# A nanobody meets a DUF306 protein, mutation by mutation

Our starting design is a 112-residue nanobody that lays its three CDRs and part of its framework against a site made mostly of loops. That site belongs to our target, a DUF306 domain-containing protein from Leadbetterella byssophila.

Here is the target: MRHLIFLFLGLFFFSCDEKSVTTFSELEGSWNFVGYESGYLDCPIDSVYLNITKGDKEYKVEGRAFVNLFHSTVDIGEGKSFKFGTIGSTKMAGPPELMECETAFFEQLKHISIYKLNGNRLHLTYEAKPEQSSIPPVLIFERK

And here is the starting nanobody: EVQLVESGGGLVQAGGSLRLSCVASGIDISNRDLAWYRQPPGNERDWVATIYSGQLLYADSVKGRFTVSRDNAKNTLYLQMNSLEPEDTATYYCWDFYNQIWGQGTLVTVSS

The predicted pose of the binder on its target:
Amino acid sequence: MRHLIFLFLGLFFFSCDEKSVTTFSELEGSWNFVGYESGYLDCPIDSVYLNITKGDKEYKVEGRAFVNLFHSTVDIGEGKSFKFGTIGSTKMAGPPELMECETAFFEQLKHISIYKLNGNRLHLTYEAKPEQSSIPPVLIFERK
Amino acid sequence: EVQLVESGGGLVQAGGSLRLSCVASGIDISNRDLAWYRQPPGNERDWVATIYSGQLLYADSVKGRFTVSRDNAKNTLYLQMNSLEPEDTATYYCWDFYNQIWGQGTLVTVSS
């Protein structure tokens, strides 16, 4: 009985799957909020944005919600993890309708754990727990 | 270099009218989210009126009496105040949401 062991020295190139290498640099820049995927809340979104920049130790986010400017750190990792740190904001009171939108927006940011990037569109959401019946909202941003 | 300069305040009798102006420099106001706030003597600064994404929004206490508008050619935001009441006595401020800056304010005193 001859055991033929063929050493297959094939270079297996996955077709430039270097997108895993570029995921963080491709997240840098300015992103306009274009709404929630499923129509979570009807808000005037035209002025809502965030900017992602690489700092010395961490990624940083600065932006404008509806009334207030905000800032945070963001932990971006392999497996498309995306998690905001403590969110700081200015404390201006504004129109009640805009304040309701802003409160809901900040509440959703606190839960974000996952991103998906499709060209110029950034989707931020979180993983639904197996026992939950509700679908997590998906925040959609478009590159400026 | 961005500046907002309010003017048009003064002493007015109850039931009277005033128009406040906010002249902007260093920015083009034509597509800006802008607001009027007021600070009554000894009190916090309260929201009055806003132009936001083309919508006009008013605090309940001034709705129907105050009108916000802008003149893009003059780079000026206006607040038309009608049917003034003593409770409208305050220093009025212009606010730019983008730059997060205030003007110096203009004092409105409504006497009975």
């Amino acid at each position: 009985m001859r055991h033929l062991i063929f050493l297959f020295l094939g270079l297996f190139f996955f077709s430039c799957d270097e997108k895993s290498v570029t995921t963080f640099s491709e997240l840098e820049g300015s992103w306009n909020f274009v709404g929630y995927e499923s129509g979570y809340l009807d808000c005037p979104i035209d002025s809502v944005y965030l900017n992602i920049t690489k700092g010395d130790k961490e990624y940083k986010v600065e932006g404008r919600a509806f009334v207030n400017l905000f800032h945070s750190t963001v932990d971006i990792g392999e497996g498309k993890s995306f998690k905001f740190g403590t969110i700081g904001s200015t404390k201006m009171a504004g129109p009640p309708e805009l304040m309701e939108c802003e409160t809901a927006f900040f509440e959703q940011l606190k839960h974000i754990s996952i991103y998906k990037l499709n060209g110029n569109r950034l989707h931020l959401t979180y993983e639904a727990k197996p026992e939950q019946s509700s679908i997590p909202p998906v925040l959609i941003f478009e590159r400026k | 270099e961005v500046q907002l300069v309010e003017s048009g305040g003064g002493l007015v009798q109850a039931g009277g009218s005033l128009r406040l102006s906010c002249v902007a420099s260093g920015i083009d106001i034509s597509n800006r989210d802008l607001a009027w706030y007021r600070q009554p003597p000894g009190n916090e600064r309260d929201w009055v009126a806003t132009i936001y994404s083309g919508q006009l929004l008013y605090a309940d206490s001034v709705k129907g009496r105050f009108t916000v508008s802008r003149d893009n050619a003059k780079n000026t935001l206006y607040l038309q105040m009608n049917s003034l009441e003593p409770e409208d006595t305050a220093t009025y401020y212009c606010w730019d949401f983008y730059n997060q800056i205030w003007g110096q304010g203009t004092l409105v005193t409504v006497s009975s």

Every structure and binding verdict that follows comes from computation, and none from experiment. We number each chain sequentially, without an antibody scheme.

Let's walk around the interface. In CDR1, the binder's D33 forms a salt bridge with target R64 and a hydrogen bond to S47. In CDR2, Y52 rests against target P44, F66 and L98 and hydrogen-bonds to the F66 backbone, while T50 and L57 meet target P95. From CDR3, F97 lies against target R64 and V67, and Q100 touches target L69. The binder's Y37, W95 and W102 gather around target M92, and its W47 covers target G94 through P96.

Each variant is made from, and compared with, the best design so far, which we call the parent.

## F97M

The interaction made by the F97M variant is predicted to lose a great deal of strength against the parent. Phenylalanine offers target R64 and V67 a flat, rigid surface, and with methionine the nanobody can't be placed reliably. A flexible chain may be a poor substitute for that ring. We keep F97.

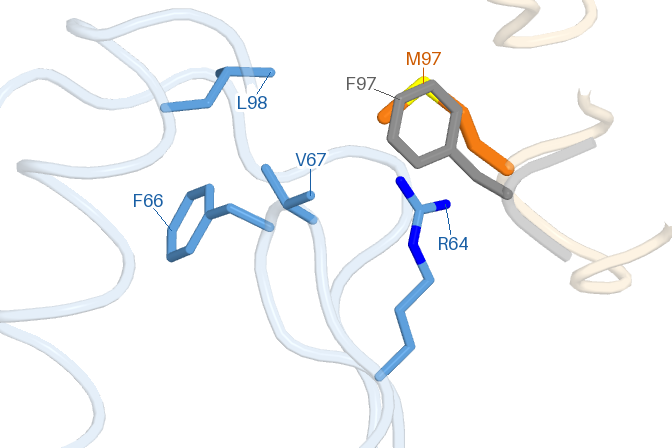
F97M beside target R64, F66, V67 and L98, with the old side chain in gray, the new one in orange and target residues in blue. Only one of the repeated predictions is pictured each time, with dashes for its possible hydrogen bonds; the text goes by what most predictions agree on, which may be fewer bonds.

## S53Y/L57W

Checked in silico, S53Y/L57W looks like a wash. The binder's S53 only grazes target D46 and S47, whereas tyrosine leans on D46. Tryptophan at 57 keeps target P95 but trades L98 for E97. Nearby, binder Y52 moves its hydrogen bond from the target's F66 backbone to that of P44. The larger rings rearrange contacts for no net gain, so the parent stays.

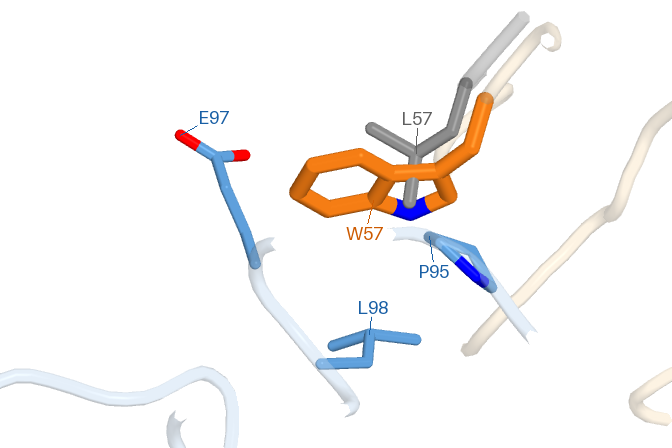
L57W with target P95, E97 and L98.

## T50I/S53N

The T50I/S53N variant is predicted to bind more strongly. Isoleucine meets target P95 as threonine does, but with a wholly nonpolar side chain suited to a proline ring. Asparagine reaches target D46 and hydrogen-bonds to S47. The binder's W47 also gains a hydrogen bond to the target's G94 backbone, and Y52 switches its bond to target P44. We can't divide the credit, and both mutations go into the new parent.

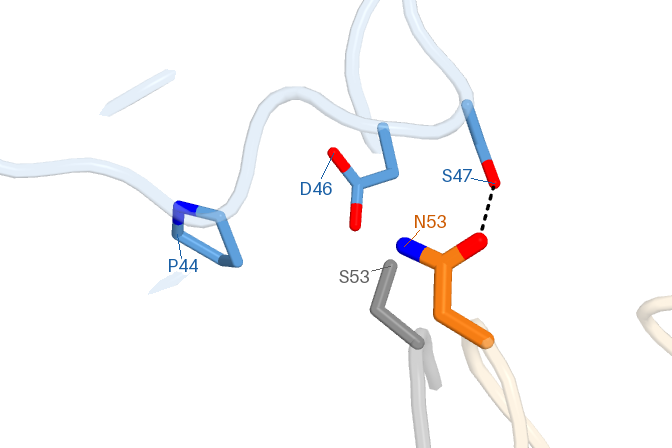
S53N with target P44, D46 and S47.

## Y52W/Q100I

With Y52W/Q100I, the modelled interaction loses much of its strength. Tryptophan touches the same target residues as tyrosine, namely P44, S47, F66 and L98, but lacks the bond to the P44 backbone. Isoleucine at 100 still meets target L69. The missing bond is a reasonable suspect, though two changes leave the cause open. We take neither.

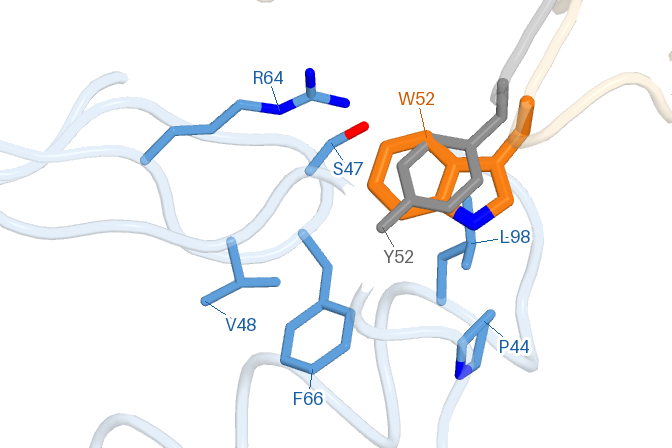
Y52W among target P44, S47, F66 and L98.

## Y52F

In silico, Y52F alone looks like a major downgrade. Here we remove just a hydroxyl group. The ring keeps its neighbours and even adds target R64, yet it can no longer hydrogen-bond to the target's P44 backbone. That suggests the hydroxyl matters greatly in this parent, perhaps by satisfying a backbone group that the ring covers. Tyrosine stays.

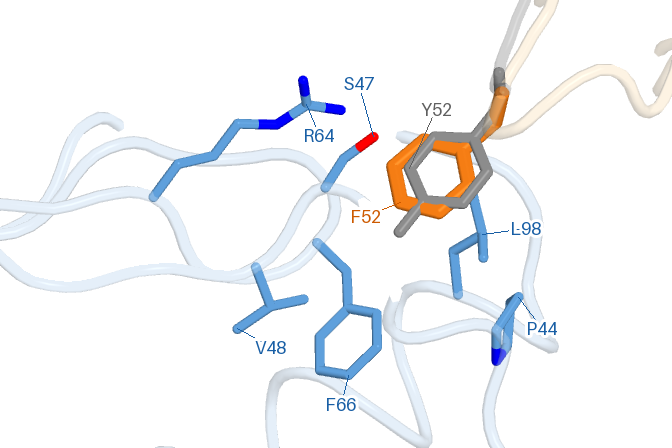
Y52F among target P44, S47, R64, F66 and L98.

## N53H/Q100D

We expect the N53H/Q100D variant to bind far less strongly. In the parent, N53 hydrogen-bonds to target S47 and Q100 touches target L69. The variant gives us no trustworthy complex to compare. Histidine may fit poorly where asparagine sits, or the new charge may be unwelcome, and this pair alone can't tell us which. Both are dropped.

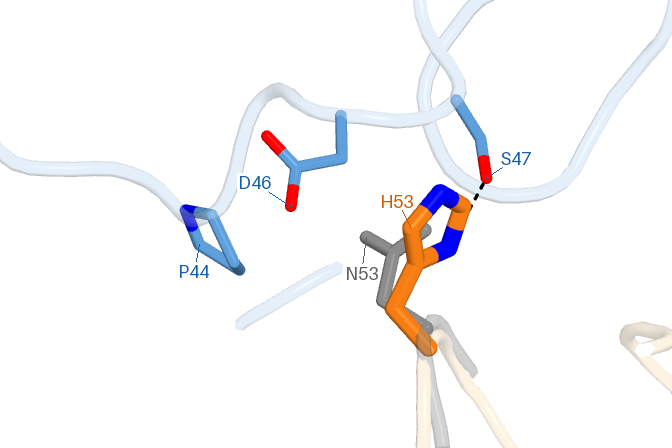
N53H near target P44, D46 and S47.

## Y52K/N53D

The computed interaction weakens sharply with Y52K/N53D, and no dependable binding arrangement emerges. Think about what the parent has here: an aromatic ring against target F66 and L98, and a neutral amide beside target D46. Lysine removes the ring, and aspartate would put one negative charge next to another. Either could hurt, and we stay with the parent.

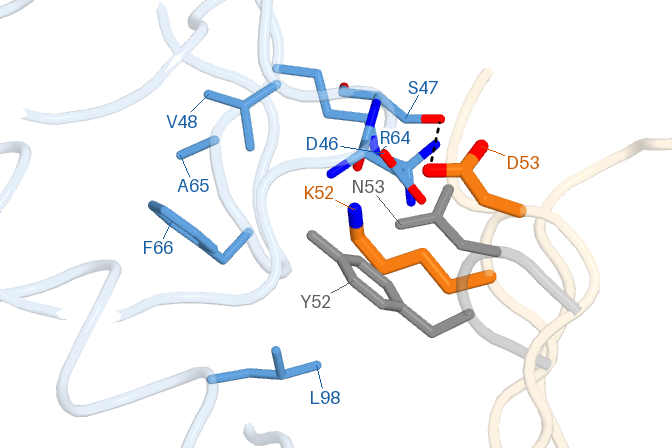
Y52K/N53D with target D46, S47, R64, F66 and L98.

## L56K/F97I

Checked computationally, L56K/F97I looks like a downgrade. Position 56 has no lasting contact with the target as either leucine or lysine. At 97, isoleucine keeps target R64 but loses V67, and elsewhere binder W47 loses its contact with target A93. Poorer packing at 97 is plausible, although we can't exclude an indirect effect of the lysine. Neither is kept.

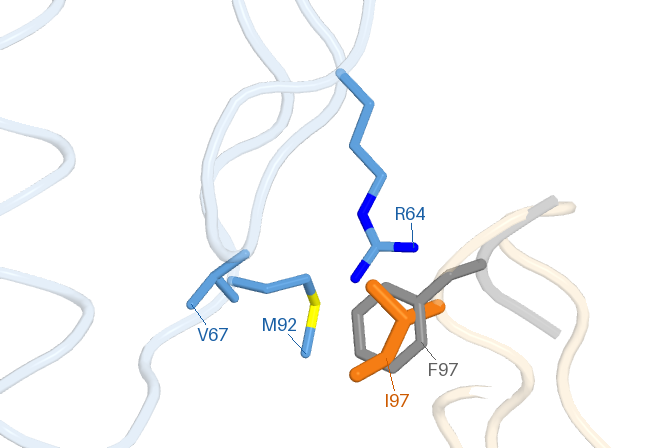
F97I with target R64, V67 and M92.

## I50L/F97I

The I50L/F97I variant is predicted to bind less strongly. Leucine at 50 still meets target P95, while I97 touches target R64 and L69 and again misses V67. A new contact between binder Y98 and target Y49 doesn't rescue it. All the variants that replace F97 have fallen behind, so we can infer that its ring suits this spot. The parent stands.

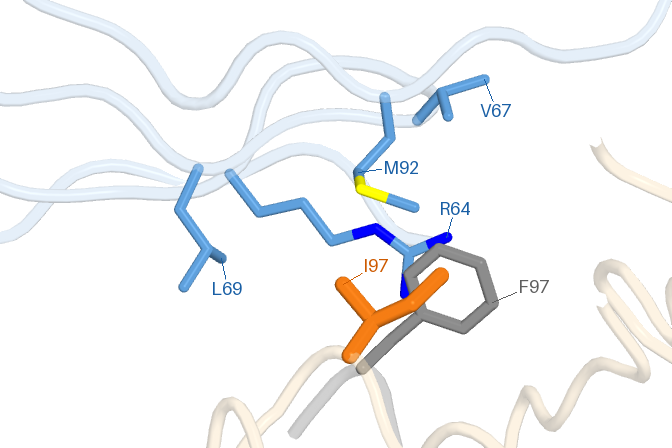
F97I with target R64, V67, L69 and M92.

## D33F/Y52I

The interaction made by D33F/Y52I is modelled as far weaker than the parent's, and the nanobody finds no convincing position. Phenylalanine can't reproduce the salt bridge from D33 to target R64, or its hydrogen bond to target S47. Isoleucine at 52 gives up both ring and hydroxyl. We are probably losing two anchors together, and we keep neither mutation.

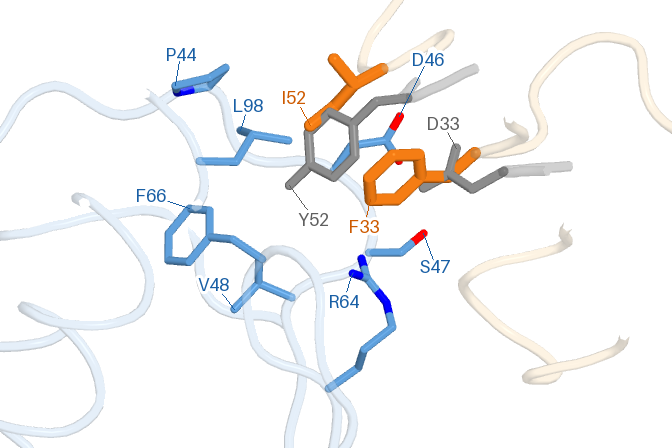
D33F/Y52I with target P44, S47, R64, F66 and L98.

## D33N/N53L

In silico, D33N/N53L looks like a severe downgrade. With no reliable complex, we have to reason from the parent. Asparagine keeps roughly the shape of D33 but removes the charge that pairs with target R64, and leucine at 53 can't hydrogen-bond to target S47. This polar patch seems to need at least one of those interactions, so the parent is unchanged.

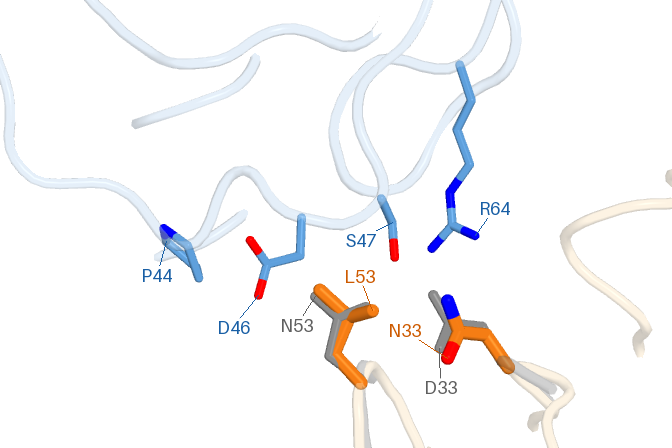
D33N/N53L laid onto the parent's pose, with target P44, D46, S47 and R64.

## Y52D

The Y52D variant is expected to bind much less strongly. This single change is enough to leave the nanobody's placement uncertain. A short, charged side chain is presumably a poor match for target P44, F66 and L98, the nonpolar residues that tyrosine lies against. We hold on to Y52.

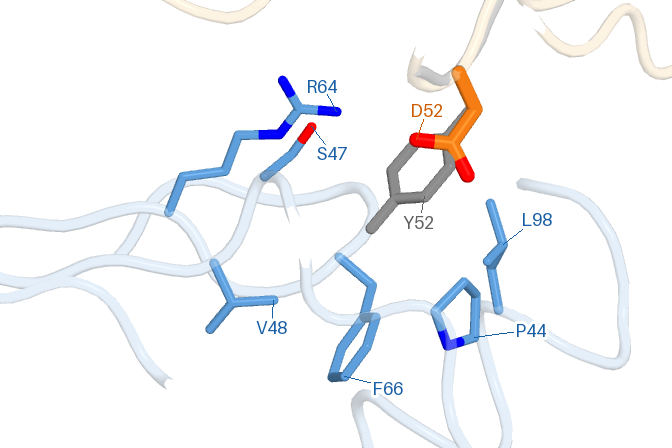
Y52D superimposed on the parent's pose, among target P44, S47, F66 and L98.

## I50R/Y52N

With I50R/Y52N, the predicted interaction falls far below the parent's. Again we have no credible structure to inspect. Arginine would bring a long, charged chain to where isoleucine meets target P95, and asparagine would leave much of the tyrosine's space empty. Both plausibly spoil nonpolar packing, and neither goes forward.

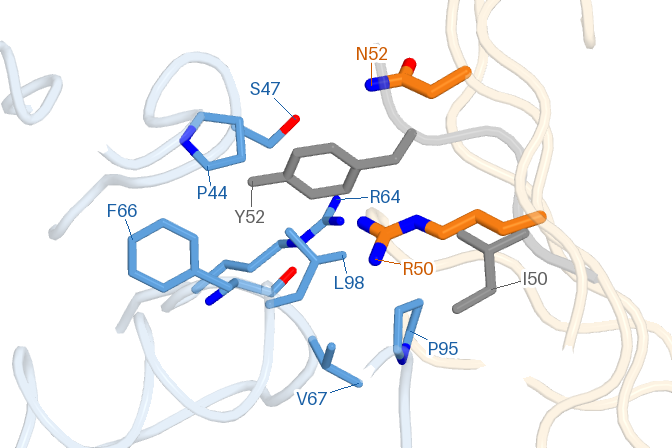
I50R/Y52N laid onto the parent's pose, with target P44, F66, P95 and L98.

## Y98D

Checked in silico, Y98D looks like an upgrade. The parent's Y98 has no consistent partner, but aspartate hydrogen-bonds to target Y49 and forms a salt bridge with target R64. Notice that R64 now has two acidic partners on the binder, D33 and D98, with F97 alongside. Binder Y52 also adds a bond to the target's F66 backbone. The mutation earns the credit by itself, probably through its new polar contacts, and this variant becomes the parent.

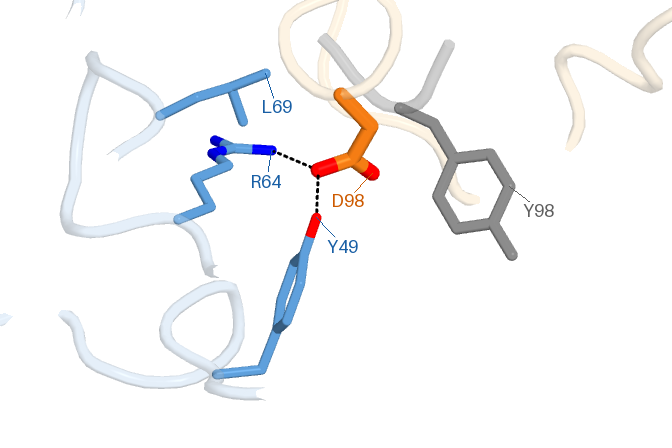
Y98D with target Y49, R64 and L69.

## Q55R/L57Y

The Q55R/L57Y variant is predicted to bind more tightly. Glutamine at 55 makes no regular contact, whereas arginine lies against target P44. In this parent, L57 touches only target P95. Tyrosine keeps that contact, adds L98 and hydrogen-bonds to E97, so a ring with a polar tip seems well matched to the start of this target helix. Either mutation may drive the gain, and we carry both forward.

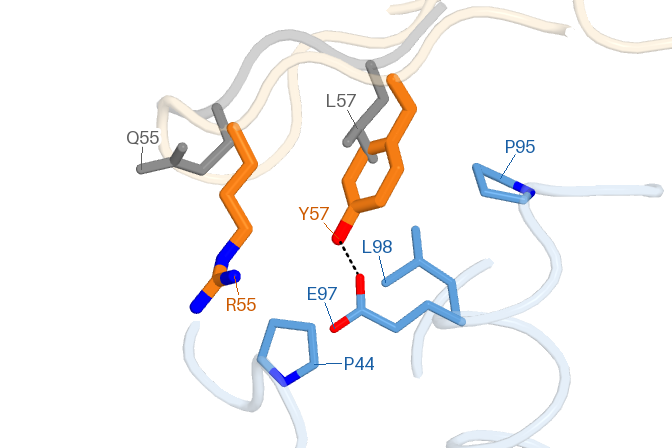
Q55R/L57Y with target P44, P95, E97 and L98.

## Q100D

The modelled interaction of the Q100D variant keeps about the strength of the parent's. Glutamine rests on target L69, while the shorter aspartate only brushes L69 and T90, so that contact seems to contribute little. This also points to histidine as the likelier problem in N53H/Q100D, although the parent has changed since then. With nothing gained, we keep Q100.

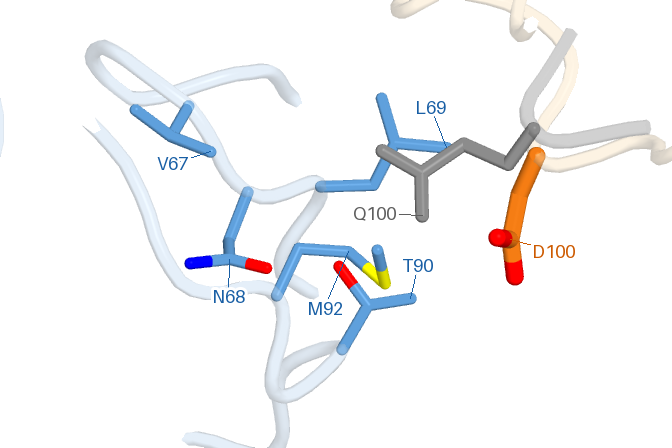
Q100D near target V67, L69, T90 and M92.

## Y57R/Q100L

By computation, Y57R/Q100L looks like a step down. Arginine keeps target P95 and forms a salt bridge with E97, but loses L98. The binder's R55 also slips off target P44, while leucine at 100 still meets target L69. The new charge pair may not repay the lost packing, though the leucine could share the blame. We keep the parent.

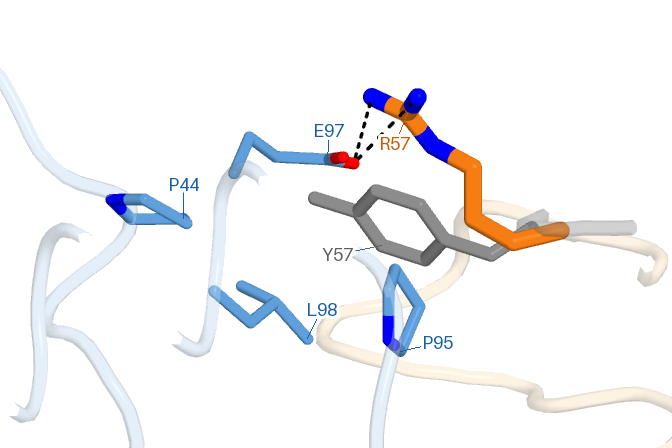
Y57R with target P44, P95, E97 and L98.

## Y52V

The Y52V variant is expected to bind less strongly. Valine reaches only target L98, giving up P44, S47, F66 and the backbone hydrogen bond, and binder Y57 loses its bond to target E97. Why is the drop milder than for Y52F? These contacts don't explain it, though the improved parent may cushion the loss. Tyrosine stays.

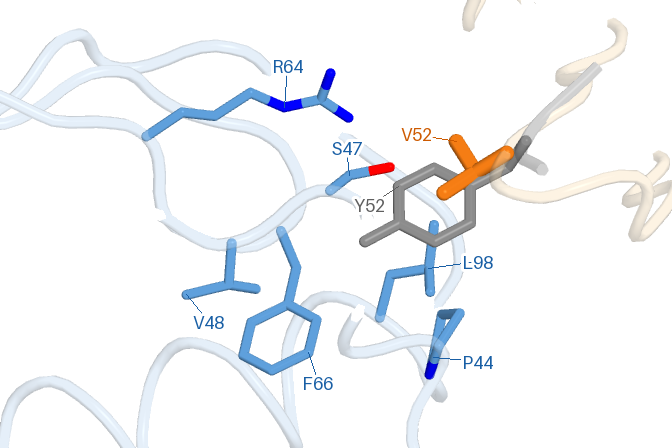
Y52V among target P44, S47, F66 and L98.

## T50I/S53N/Q55R/L57Y/Y98D together

Our best design combines T50I/S53N, Y98D and Q55R/L57Y. It is predicted to bind far better than the starting nanobody, and its interface is modelled with confidence.

Here is its sequence: EVQLVESGGGLVQAGGSLRLSCVASGIDISNRDLAWYRQPPGNERDWVAIIYNGRLYYADSVKGRFTVSRDNAKNTLYLQMNSLEPEDTATYYCWDFDNQIWGQGTLVTVSS

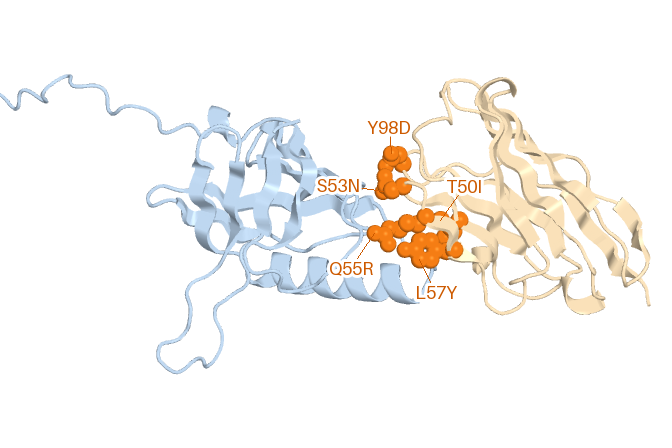
The whole final complex, with the target in pale blue, the binder in pale orange and the side chains that differ from the start as orange spheres.

So what does this target want from a binder? Around target R64, the predictions favor aspartates at binder positions 33 and 98, with phenylalanine at 97 also covering target V67. At 52 they favor tyrosine over every replacement tried, apparently for both its ring and its bond to the target backbone.

They also favor nonpolar I50 against target P95, neutral, hydrogen-bonding N53 at target S47, R55 along target P44, and Y57 across target P95, E97 and L98, though these mutations are only tested in pairs. The binder's aromatic Y37, W47, W95 and W102 cover the target from M92 to P95, but no variant tests them. Position 100 appears more forgiving.

As for what to avoid, the predictions argue against replacing Y52 or F97, even with similar side chains. More tentatively, they discourage removing the charge at 33, putting an acid at 53 beside target D46, and trading the ring at 57 for a salt bridge.